Biochemist: How does the starting antibody Fv sit on its target, a y4mF family transcriptional regulator from Bacillaceae?

Target: MNNDGRKHELVNQAIEDFGGLLQDYRRKYFLTLEDMASLVGCSASYIHRIEHGKRNPEIDFRIKVLTMGMNWSTERVYLFLEEVIYREQKRKAE

Starting design: VH: QVQLQQPGAELVKPGASVKMSCKASGYTFTDYWMTWVKQRPGQGLEWIGDILPGIGIINYNEKFKSKATLTVDTSSSTAYMQLRSLTSEDSAVYYCARPDISDSYYGSLREYWGQGTSVTVSS VL: DIVLTQSPVSLAVSLGQRATISCRASESLNPPGISLVYWYQQKPGQAPKLLIYRASNLLSGIPARFSGSGSRTDFTLTIHPVEADDVATYYCQQFSNDIRTFGGGTKLEIK

Predicted complex (target, then binder):
Amino acid sequence: MNNDGRKHELVNQAIEDFGGLLQDYRRKYFLTLEDMASLVGCSASYIHRIEHGKRNPEIDFRIKVLTMGMNWSTERVYLFLEEVIYREQKRKAE
Amino acid sequence: QVQLQQPGAELVKPGASVKMSCKASGYTFTDYWMTWVKQRPGQGLEWIGDILPGIGIINYNEKFKSKATLTVDTSSSTAYMQLRSLTSEDSAVYYCARPDISDSYYGSLREYWGQGTSVTVSS
Amino acid sequence: DIVLTQSPVSLAVSLGQRATISCRASESLNPPGISLVYWYQQKPGQAPKLLIYRASNLLSGIPARFSGSGSRTDFTLTIHPVEADDVATYYCQQFSNDIRTFGGGTKLEIK
């Protein structure tokens, strides 16, 4: 096991199931919907809708959540952005 | 009713392995992290690792990477921890625990713990 | 890894008085917006029980005589007034980089 492997799985989740990633984090660290909303600067209702698949936030808002709400390191955010770019390039090639 | 059921005791010999269970009920097993904690008699708490059953992400305390293996069986909603190459230093109570937080804006926060498994390593 | 040092190792407090338990981190635990520090109570023969999350937030159902404070490296659990039911060992705990660590514990006794 190495830290790079764990970072990659979380990055994939941040792209594929952002609501699940957010909910798993909130639950692990004992953050209410209002706590997370306050950290991110949005409504608790918006956090709730994201977690339940009712909203699919854009990449810029995901970065805000990951950094301000979930305290992701700059390194992990860069891995996230790299993967987003890679998938977009792959989609265009298809 | 969230419950984490652990066997009460295990008596094992030095050098052997033990695999202990934490059977979860009353919630969706794959949605929550499961944490394992060690406590030697008269000593403090030590974190062993966390596992997220739905995705299979595991975080280990570096101290325990060579000692413990965390697994899950999602079909039975059971988390497992295997300890290998047992020594007297492994004699302890081992707890499983999971966090809980409601979906409400100001929901209740709880943390559920198993009753612990007492492992005794003796010749 | 971050080391949490609790003090005192034990203390004896008269009923109705104030107990103060300190937890010091080897590195700052105050990333922007989050102090991921938690306080647990453990009575003999029982699993730990979460009292306070994120340094100062009291869990629902925990008596208001428990409070937490602090930031960066210095965190405090206060019990006032101390009651007989508070005889226990108290642990601080932190999260950093997906790693969880506990302090060494503080045993509270009634004088």
């Amino acid at each position: 096991m190495n830290n790079d492997g764990r970072k990659h799985e979380l990055v994939n989740q941040a792209i594929e199931d952002f609501g699940g990633l957010l909910q798993d984090y909130r639950r692990k660290y004992f953050l209410t919907l209002e706590d997370m909303a306050s950290l991110v600067g949005c409504s608790a209702s918006y956090i709730h809708r994201i977690e339940h698949g009712k909203r699919n936030p854009e990449i810029d808002f995901r970065i805000k959540v990951l950094t301000m709400g979930m305290n992701w390191s700059t390194e992990r955010v860069y891995l996230f952005l790299e993967e987003v770019i890679y998938r977009e390039q792959k989609r265009k090639a298809e | 009713q969230v419950q984490l059921q652990q066997p009460g005791a295990e008596l094992v010999k030095p050098g052997a392995s033990v695999k202990m269970s934490c059977k979860a009920s009353g919630y969706t097993f794959t949605d929550y992290w499961m944490t394992w904690v060690k406590q030697r008699p008269g000593q403090g708490l030590e974190w062993i690792g966390d596992i997220l059953p739905g995705i299979g992400i595991i975080n280990y305390n570096e101290k325990f990477k060579s000692k413990a293996t965390l697994t899950v069986d999602t079909s039975s909603s059971t988390a497992y921890m295997q300890l290998r190459s047992l020594t007297s230093e492994d004699s302890a109570v081992y707890y499983c625990a999971r966090p809980d937080i409601s979906d409400s804006y100001y929901g209740s926060l709880r943390e559920y713990w198993g009753q612990g498994t007492s492992v005794t390593v003796s010749s | 890894d971050i080391v949490l040092t609790q003090s005192p190792v034990s203390l004896a407090v008269s009923l109705g008085q104030r107990a103060t338990i300190s937890c010091r981190a080897s590195e700052s635990l105050n990333p922007p917006g989050i102090s991921l520090v938690y306080w647990y109570q453990q009575k003999p023969g029982q699993a730990p029980k979460l009292l306070i999350y994120r340094a100062s937030n009291l869990l629902s159902g925990i008596p208001a005589r428990f409070s937490g404070s602090g930031s960066r490296t210095d965190f405090t659990l206060t019990i006032h007034p101390v009651e007989a039911d508070d005889v226990a060992t108290y642990y601080c705990q932190q999260f950093s980089n997906d790693i969880r660590t506990f302090g060494g514990g503080t045993k509270l006794e009634i004088k």

Structural biologist: Every structure and binding outcome here is computed rather than measured. Numbering is sequential along each chain; HC and LC mark the antibody's heavy and light chains, and unprefixed residues are the target's.

The Fv centres on target R27 to F30, where a helix ends in a loop. HC W33 and HC D50 hold K28, LC L36 and LC F95 lie against Y29, and both chains surround F30. This design is our first reference.

Biochemist: What do HC I55Y and HC I101Y do?

Structural biologist: The prediction is essentially unchanged. HC Y55 adds a hydrogen bond to D17, while HC Y101 in CDR-H3 loses contact with F30, possibly offsetting it. Neither is kept.

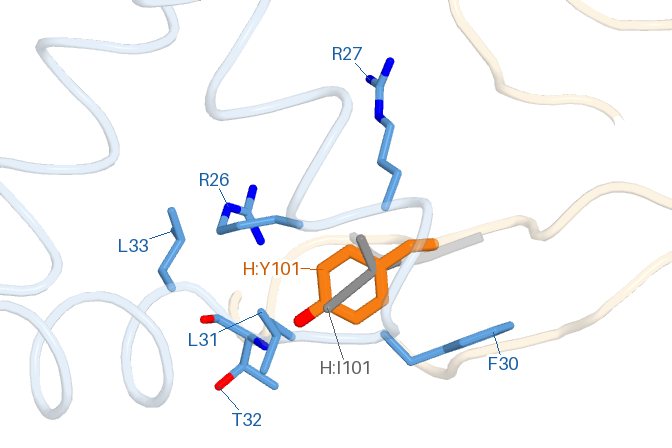
HC I101Y beside target R27, F30, L31 and T32, with the old side chain gray, the new orange and target residues blue. In every panel, a dashed line is a polar contact in that particular model; the text follows the consensus of the predictions, so the two can differ.

Biochemist: And HC W33Q with LC Y53F?

Structural biologist: The predicted effect is strongly negative. The original rings touch K28 and F30 respectively, but the variant has no reliable placement to explain the decline.

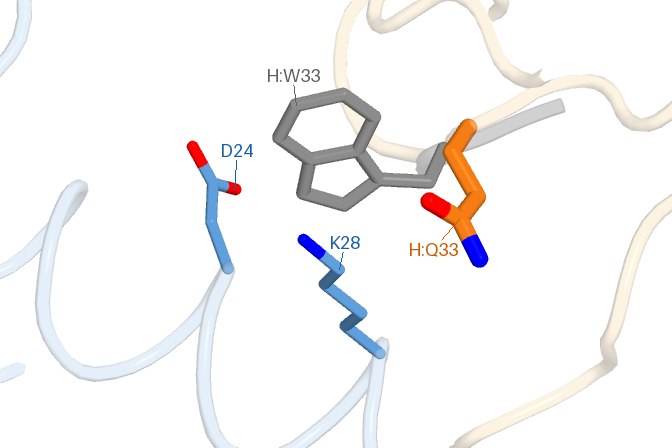
HC W33Q beside target D24 and K28.

Biochemist: What about HC Y32Q and LC R54H?

Structural biologist: They come out about level. HC Q32 only grazes R27, and LC H54 trades the D35 salt bridge for F30 packing and a hydrogen bond to Y29's backbone. The reference stands.

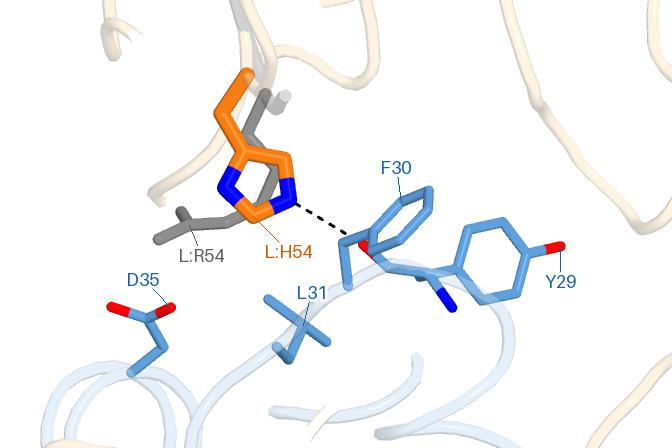
LC R54H among target Y29, F30, L31 and D35.

Biochemist: HC I55S, HC D100W and LC D98Q?

Structural biologist: That variant comes out far behind in the prediction. Glutamine removes the charge that pairs LC D98 with R76, but without a dependable pose the cause stays open.

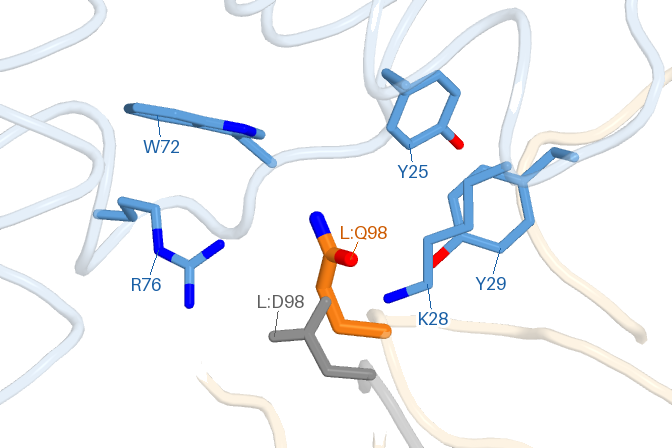
LC D98Q near target K28, Y29 and R76.

Biochemist: How do HC L109P and HC E111I fare?

Structural biologist: The modelled interface improves, making this the reference. Both CDR-H3 positions still touch F30, while HC D100 gains a salt bridge to R27. Proline may steady the loop, and isoleucine may suit an aromatic neighbour better than glutamate does, but their effects aren't separated.

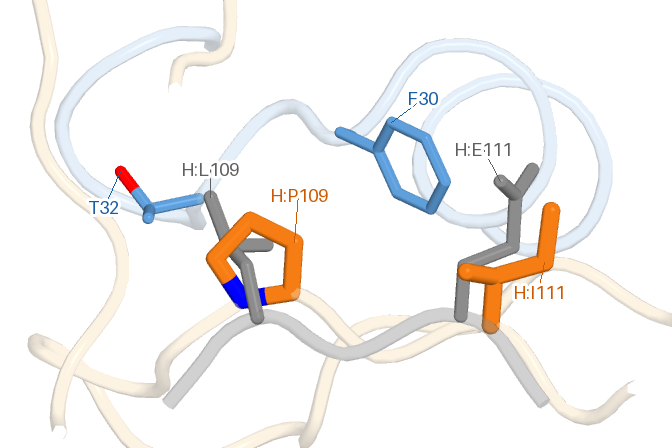
HC L109P and HC E111I beside target F30 and T32.

Biochemist: What about HC P99I with LC L36I?

Structural biologist: The modelled interface deteriorates sharply. LC I36 retains Y29, but HC I99 loses K28, and the salt bridges from HC D50 to K28 and HC D100 to R27 disappear. The proline may help organise this region.

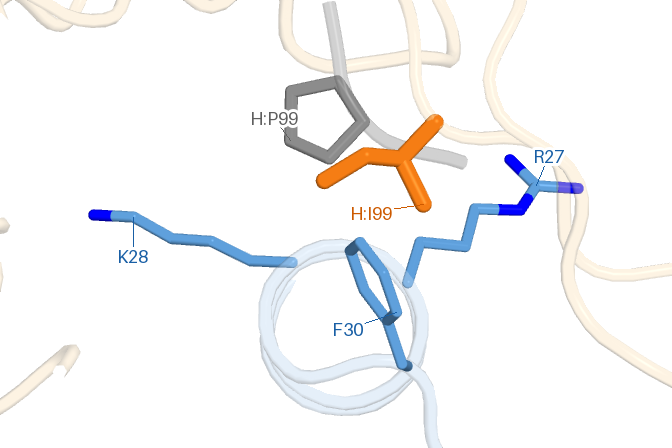
HC P99I near target R27, K28 and F30.

Biochemist: And HC D31E, HC Y105K and LC D98H?

Structural biologist: Their predicted effect is strongly negative. HC E31 preserves its backbone bond to R27, but HC K105 touches only A44, where tyrosine covered L33, S45 and H48. LC H98 also forfeits the R76 salt bridge.

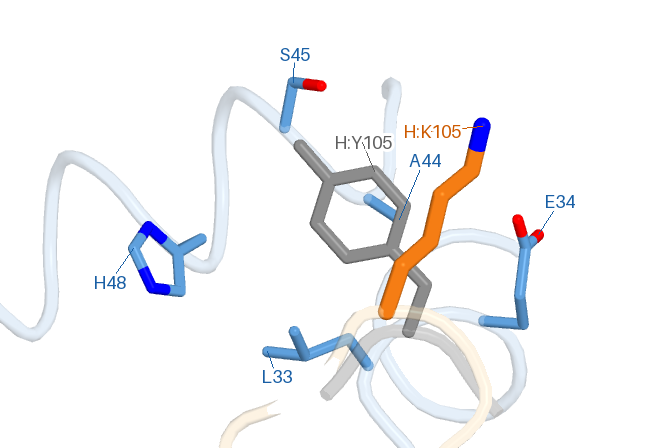
HC Y105K near target L33, A44, S45 and H48.

Biochemist: HC I57W with HC I101M?

Structural biologist: This pair comes out ahead in the prediction and joins the reference. In CDR-H2, the broader HC W57 covers E9 as well as L10. Flexible HC M101 keeps R27, F30, L31 and T32, releasing R26. Either substitution could be responsible.

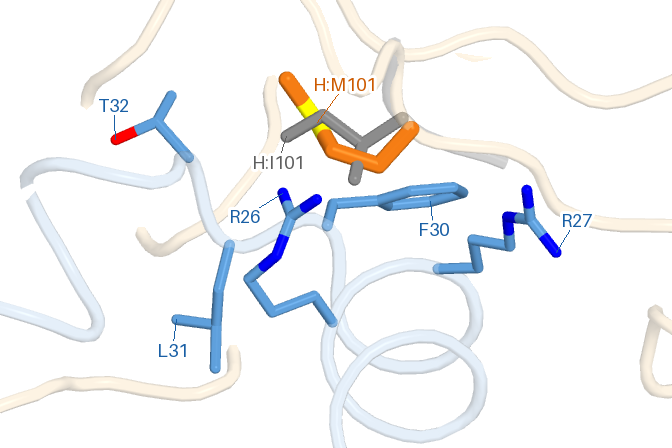
HC I101M among target R26, R27, F30, L31 and T32.

Biochemist: What happens with HC W33Y, LC L36Y and LC F95L?

Structural biologist: The predicted effect is positive, and all three carry forward. HC Y33 still meets D24 and K28, and LC L95 still meets K28 and Y29. The larger LC Y36 spans Y29 and L31, a plausible but unisolated benefit. Elsewhere, HC D103 gains a salt bridge to R26.

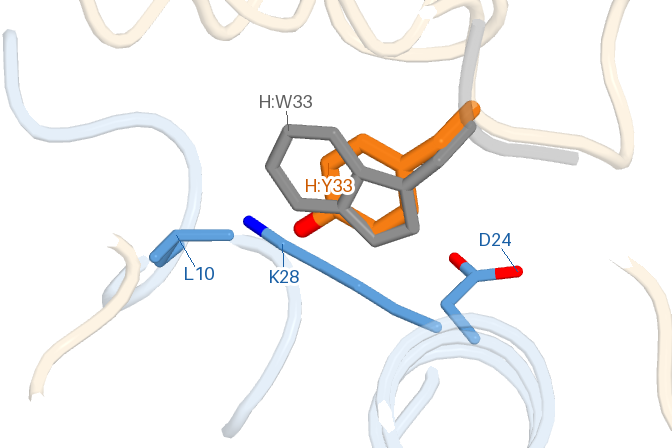
HC W33Y near target L10, D24 and K28.

Biochemist: And LC Y38R with LC D98E?

Structural biologist: They fall far behind in the prediction, with no trustworthy pose to inspect. In the reference, LC Y38 bonds to Y29's backbone and touches F30, while LC D98 links K28, Y29 and R76, so both substitutions alter central positions.

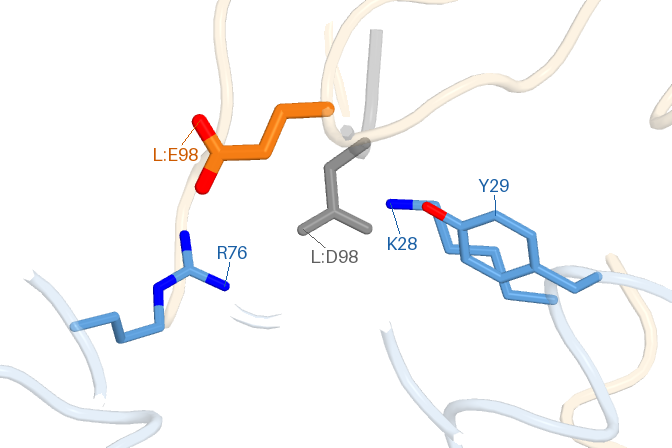
LC D98E, laid onto the earlier design's pose, near target K28, Y29 and R76.

Biochemist: How about HC S102Q and LC Y38F?

Structural biologist: The predicted effect is neutral, so neither is kept. HC Q102 loses a marginal R26 contact. LC F38 gives up the Y29 hydrogen bond but stays against F30, suggesting that the ring matters more than the hydroxyl.

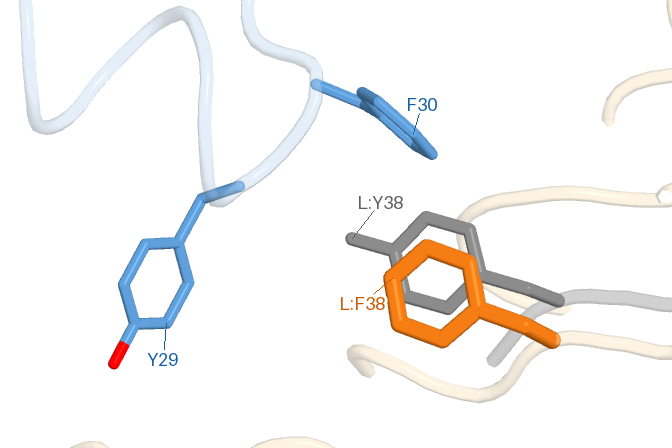
LC Y38F beside target Y29 and F30.

Biochemist: HC W57F, LC Y36D and LC L95F?

Structural biologist: The modelled interface deteriorates. Both phenylalanines keep their predecessors' partners, but short, charged LC D36 loses Y29 and L31, which may explain the decline. LC D98's bridge to R76 also goes.

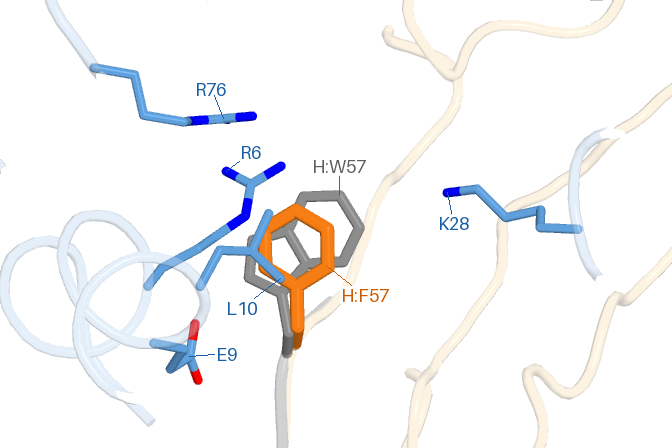
HC W57F near target R6, E9 and L10.

Biochemist: What do HC I55L, HC P99F and HC M101G do?

Structural biologist: Together they come out behind in the prediction. HC L55 loosens from E9 and Q13, while HC F99 retains F30. HC G101 makes backbone hydrogen bonds to R26 and R27, but these may not repay the loss of methionine's broad packing.

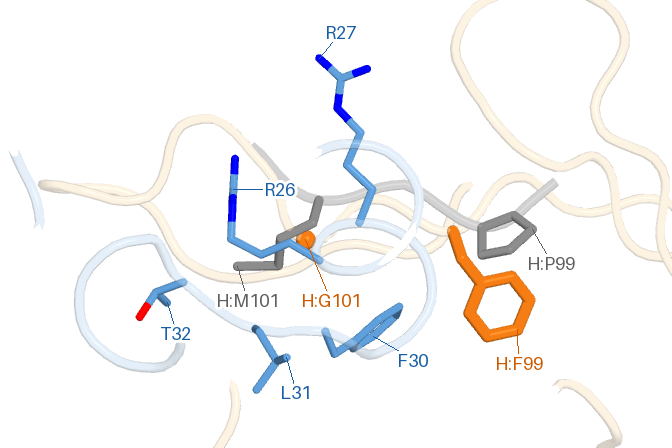
HC M101G and HC P99F near target R26, R27 and F30.

Biochemist: And LC I34M with LC L95E?

Structural biologist: The predicted effect is negative. LC M34 reaches beyond L39 to L31 and D35, but LC E95 loses K28 packing without forming a salt bridge. That site may favor contact with lysine's hydrocarbon stem.

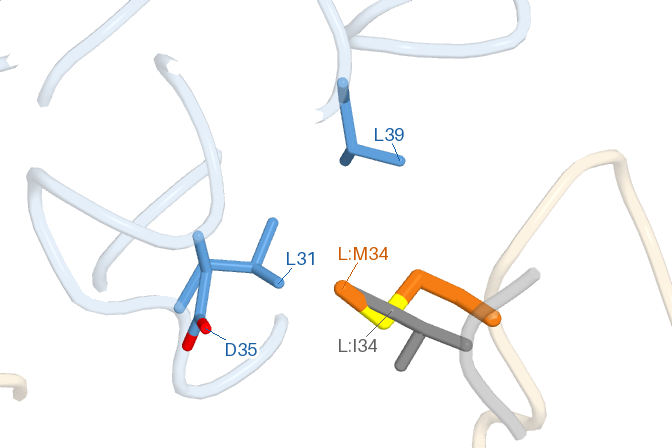
LC I34M beside target L31, D35 and L39.

Biochemist: What about HC I55P, HC S102N and LC Y53K?

Structural biologist: The modelled interface deteriorates. HC N102 gains a backbone bond to R26, and framework LC K53 pairs with D35 while retaining F30. However, HC P55 leaves E9 and Q13, and LC D98 loses its K28 bridge, perhaps outweighing those gains.

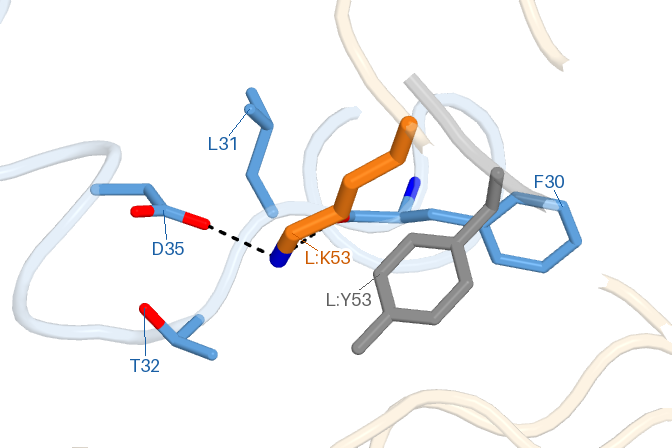
LC Y53K near target F30 and D35.

Biochemist: HC D50E with HC L52R?

Structural biologist: The modelled interface holds steady, as does the reference. HC E50 preserves the K28 salt bridge and HC R52 adds one to D24. The contacts don't explain why this brings no advantage.

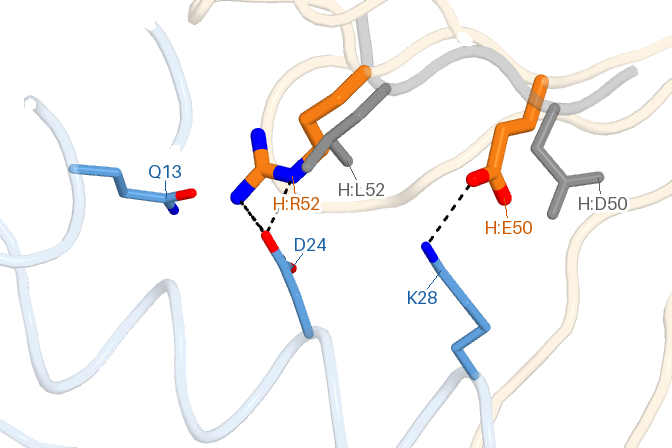
HC L52R and HC D50E near target Q13, D24 and K28.

Biochemist: How do LC L95V and LC D98Q fare?

Structural biologist: Their predicted effect is negative. The shorter LC V95 no longer reaches K28. Neutral LC Q98 still makes hydrogen bonds but cannot form the salt bridges to K28 and R76.

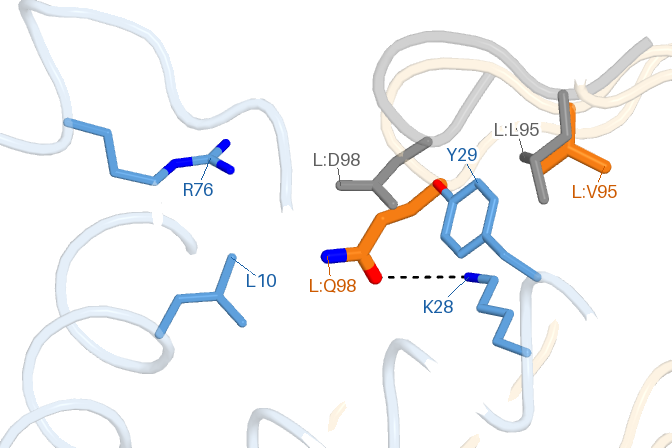
LC D98Q and LC L95V beside target K28, Y29 and R76.

Biochemist: And LC Y36L with LC L95Y?

Structural biologist: That variant comes out far behind in the prediction. LC L36 only brushes Y29 and L31. LC Y95 swaps K28 packing for a bond to its backbone, and LC D98 loses its K28 bridge. Leucine served at LC 36 in earlier references, so the bulky tyrosine or the combination may be responsible.

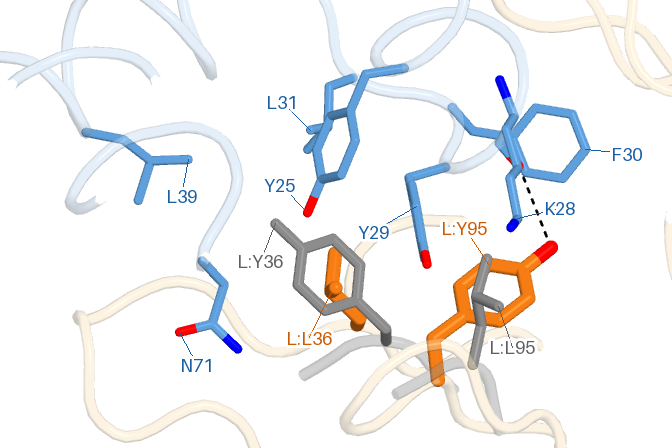
LC Y36L and LC L95Y near target K28, Y29 and L31.

Biochemist: Which design is best overall?

Structural biologist: The one carrying HC W33Y, HC I57W, HC I101M, HC L109P, HC E111I, LC L36Y and LC F95L. It comes out far ahead of the start in the prediction, with a confidently modelled interface.

Its sequences: VH: QVQLQQPGAELVKPGASVKMSCKASGYTFTDYYMTWVKQRPGQGLEWIGDILPGIGWINYNEKFKSKATLTVDTSSSTAYMQLRSLTSEDSAVYYCARPDMSDSYYGSPRIYWGQGTSVTVSS VL: DIVLTQSPVSLAVSLGQRATISCRASESLNPPGISYVYWYQQKPGQAPKLLIYRASNLLSGIPARFSGSGSRTDFTLTIHPVEADDVATYYCQQLSNDIRTFGGGTKLEIK

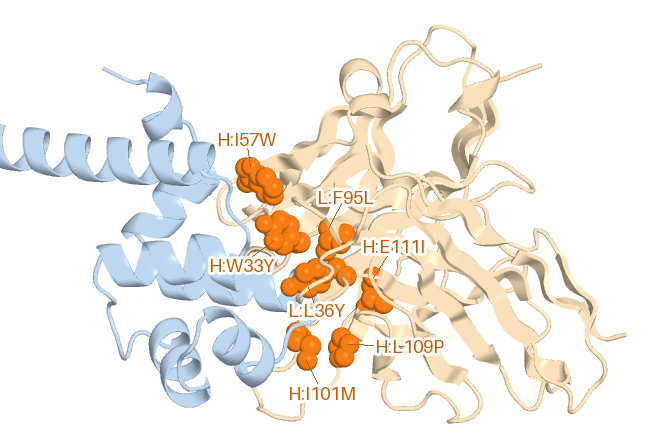
The whole complex, target pale blue and binder pale orange, with side chains that differ from the start as orange spheres.

Biochemist: So what does this target want from a binder?

Structural biologist: The predictions favor nonpolar packing around Y29, F30 and L31, flanked by acids facing the target's basic residues. That means rings at LC 36 and LC 38, leucine at LC 95, methionine at HC 101, and prolines at HC 99 and HC 109, the latter paired with HC I111. Aromatics at HC 33, HC 57 and HC 105 cover the neighbouring helices. Among the acids, HC D50 meets K28, HC D100 meets R27, HC D103 meets R26, and LC D98 bridges K28 and R76.

Because substitutions come in groups, individual preferences remain inferences. Still, the predictions disfavor every variant that replaces LC D98 or HC P99, or exchanges a contacting ring for a charged side chain. They favor preserving the central packing and salt bridges over adding polar contacts at their expense.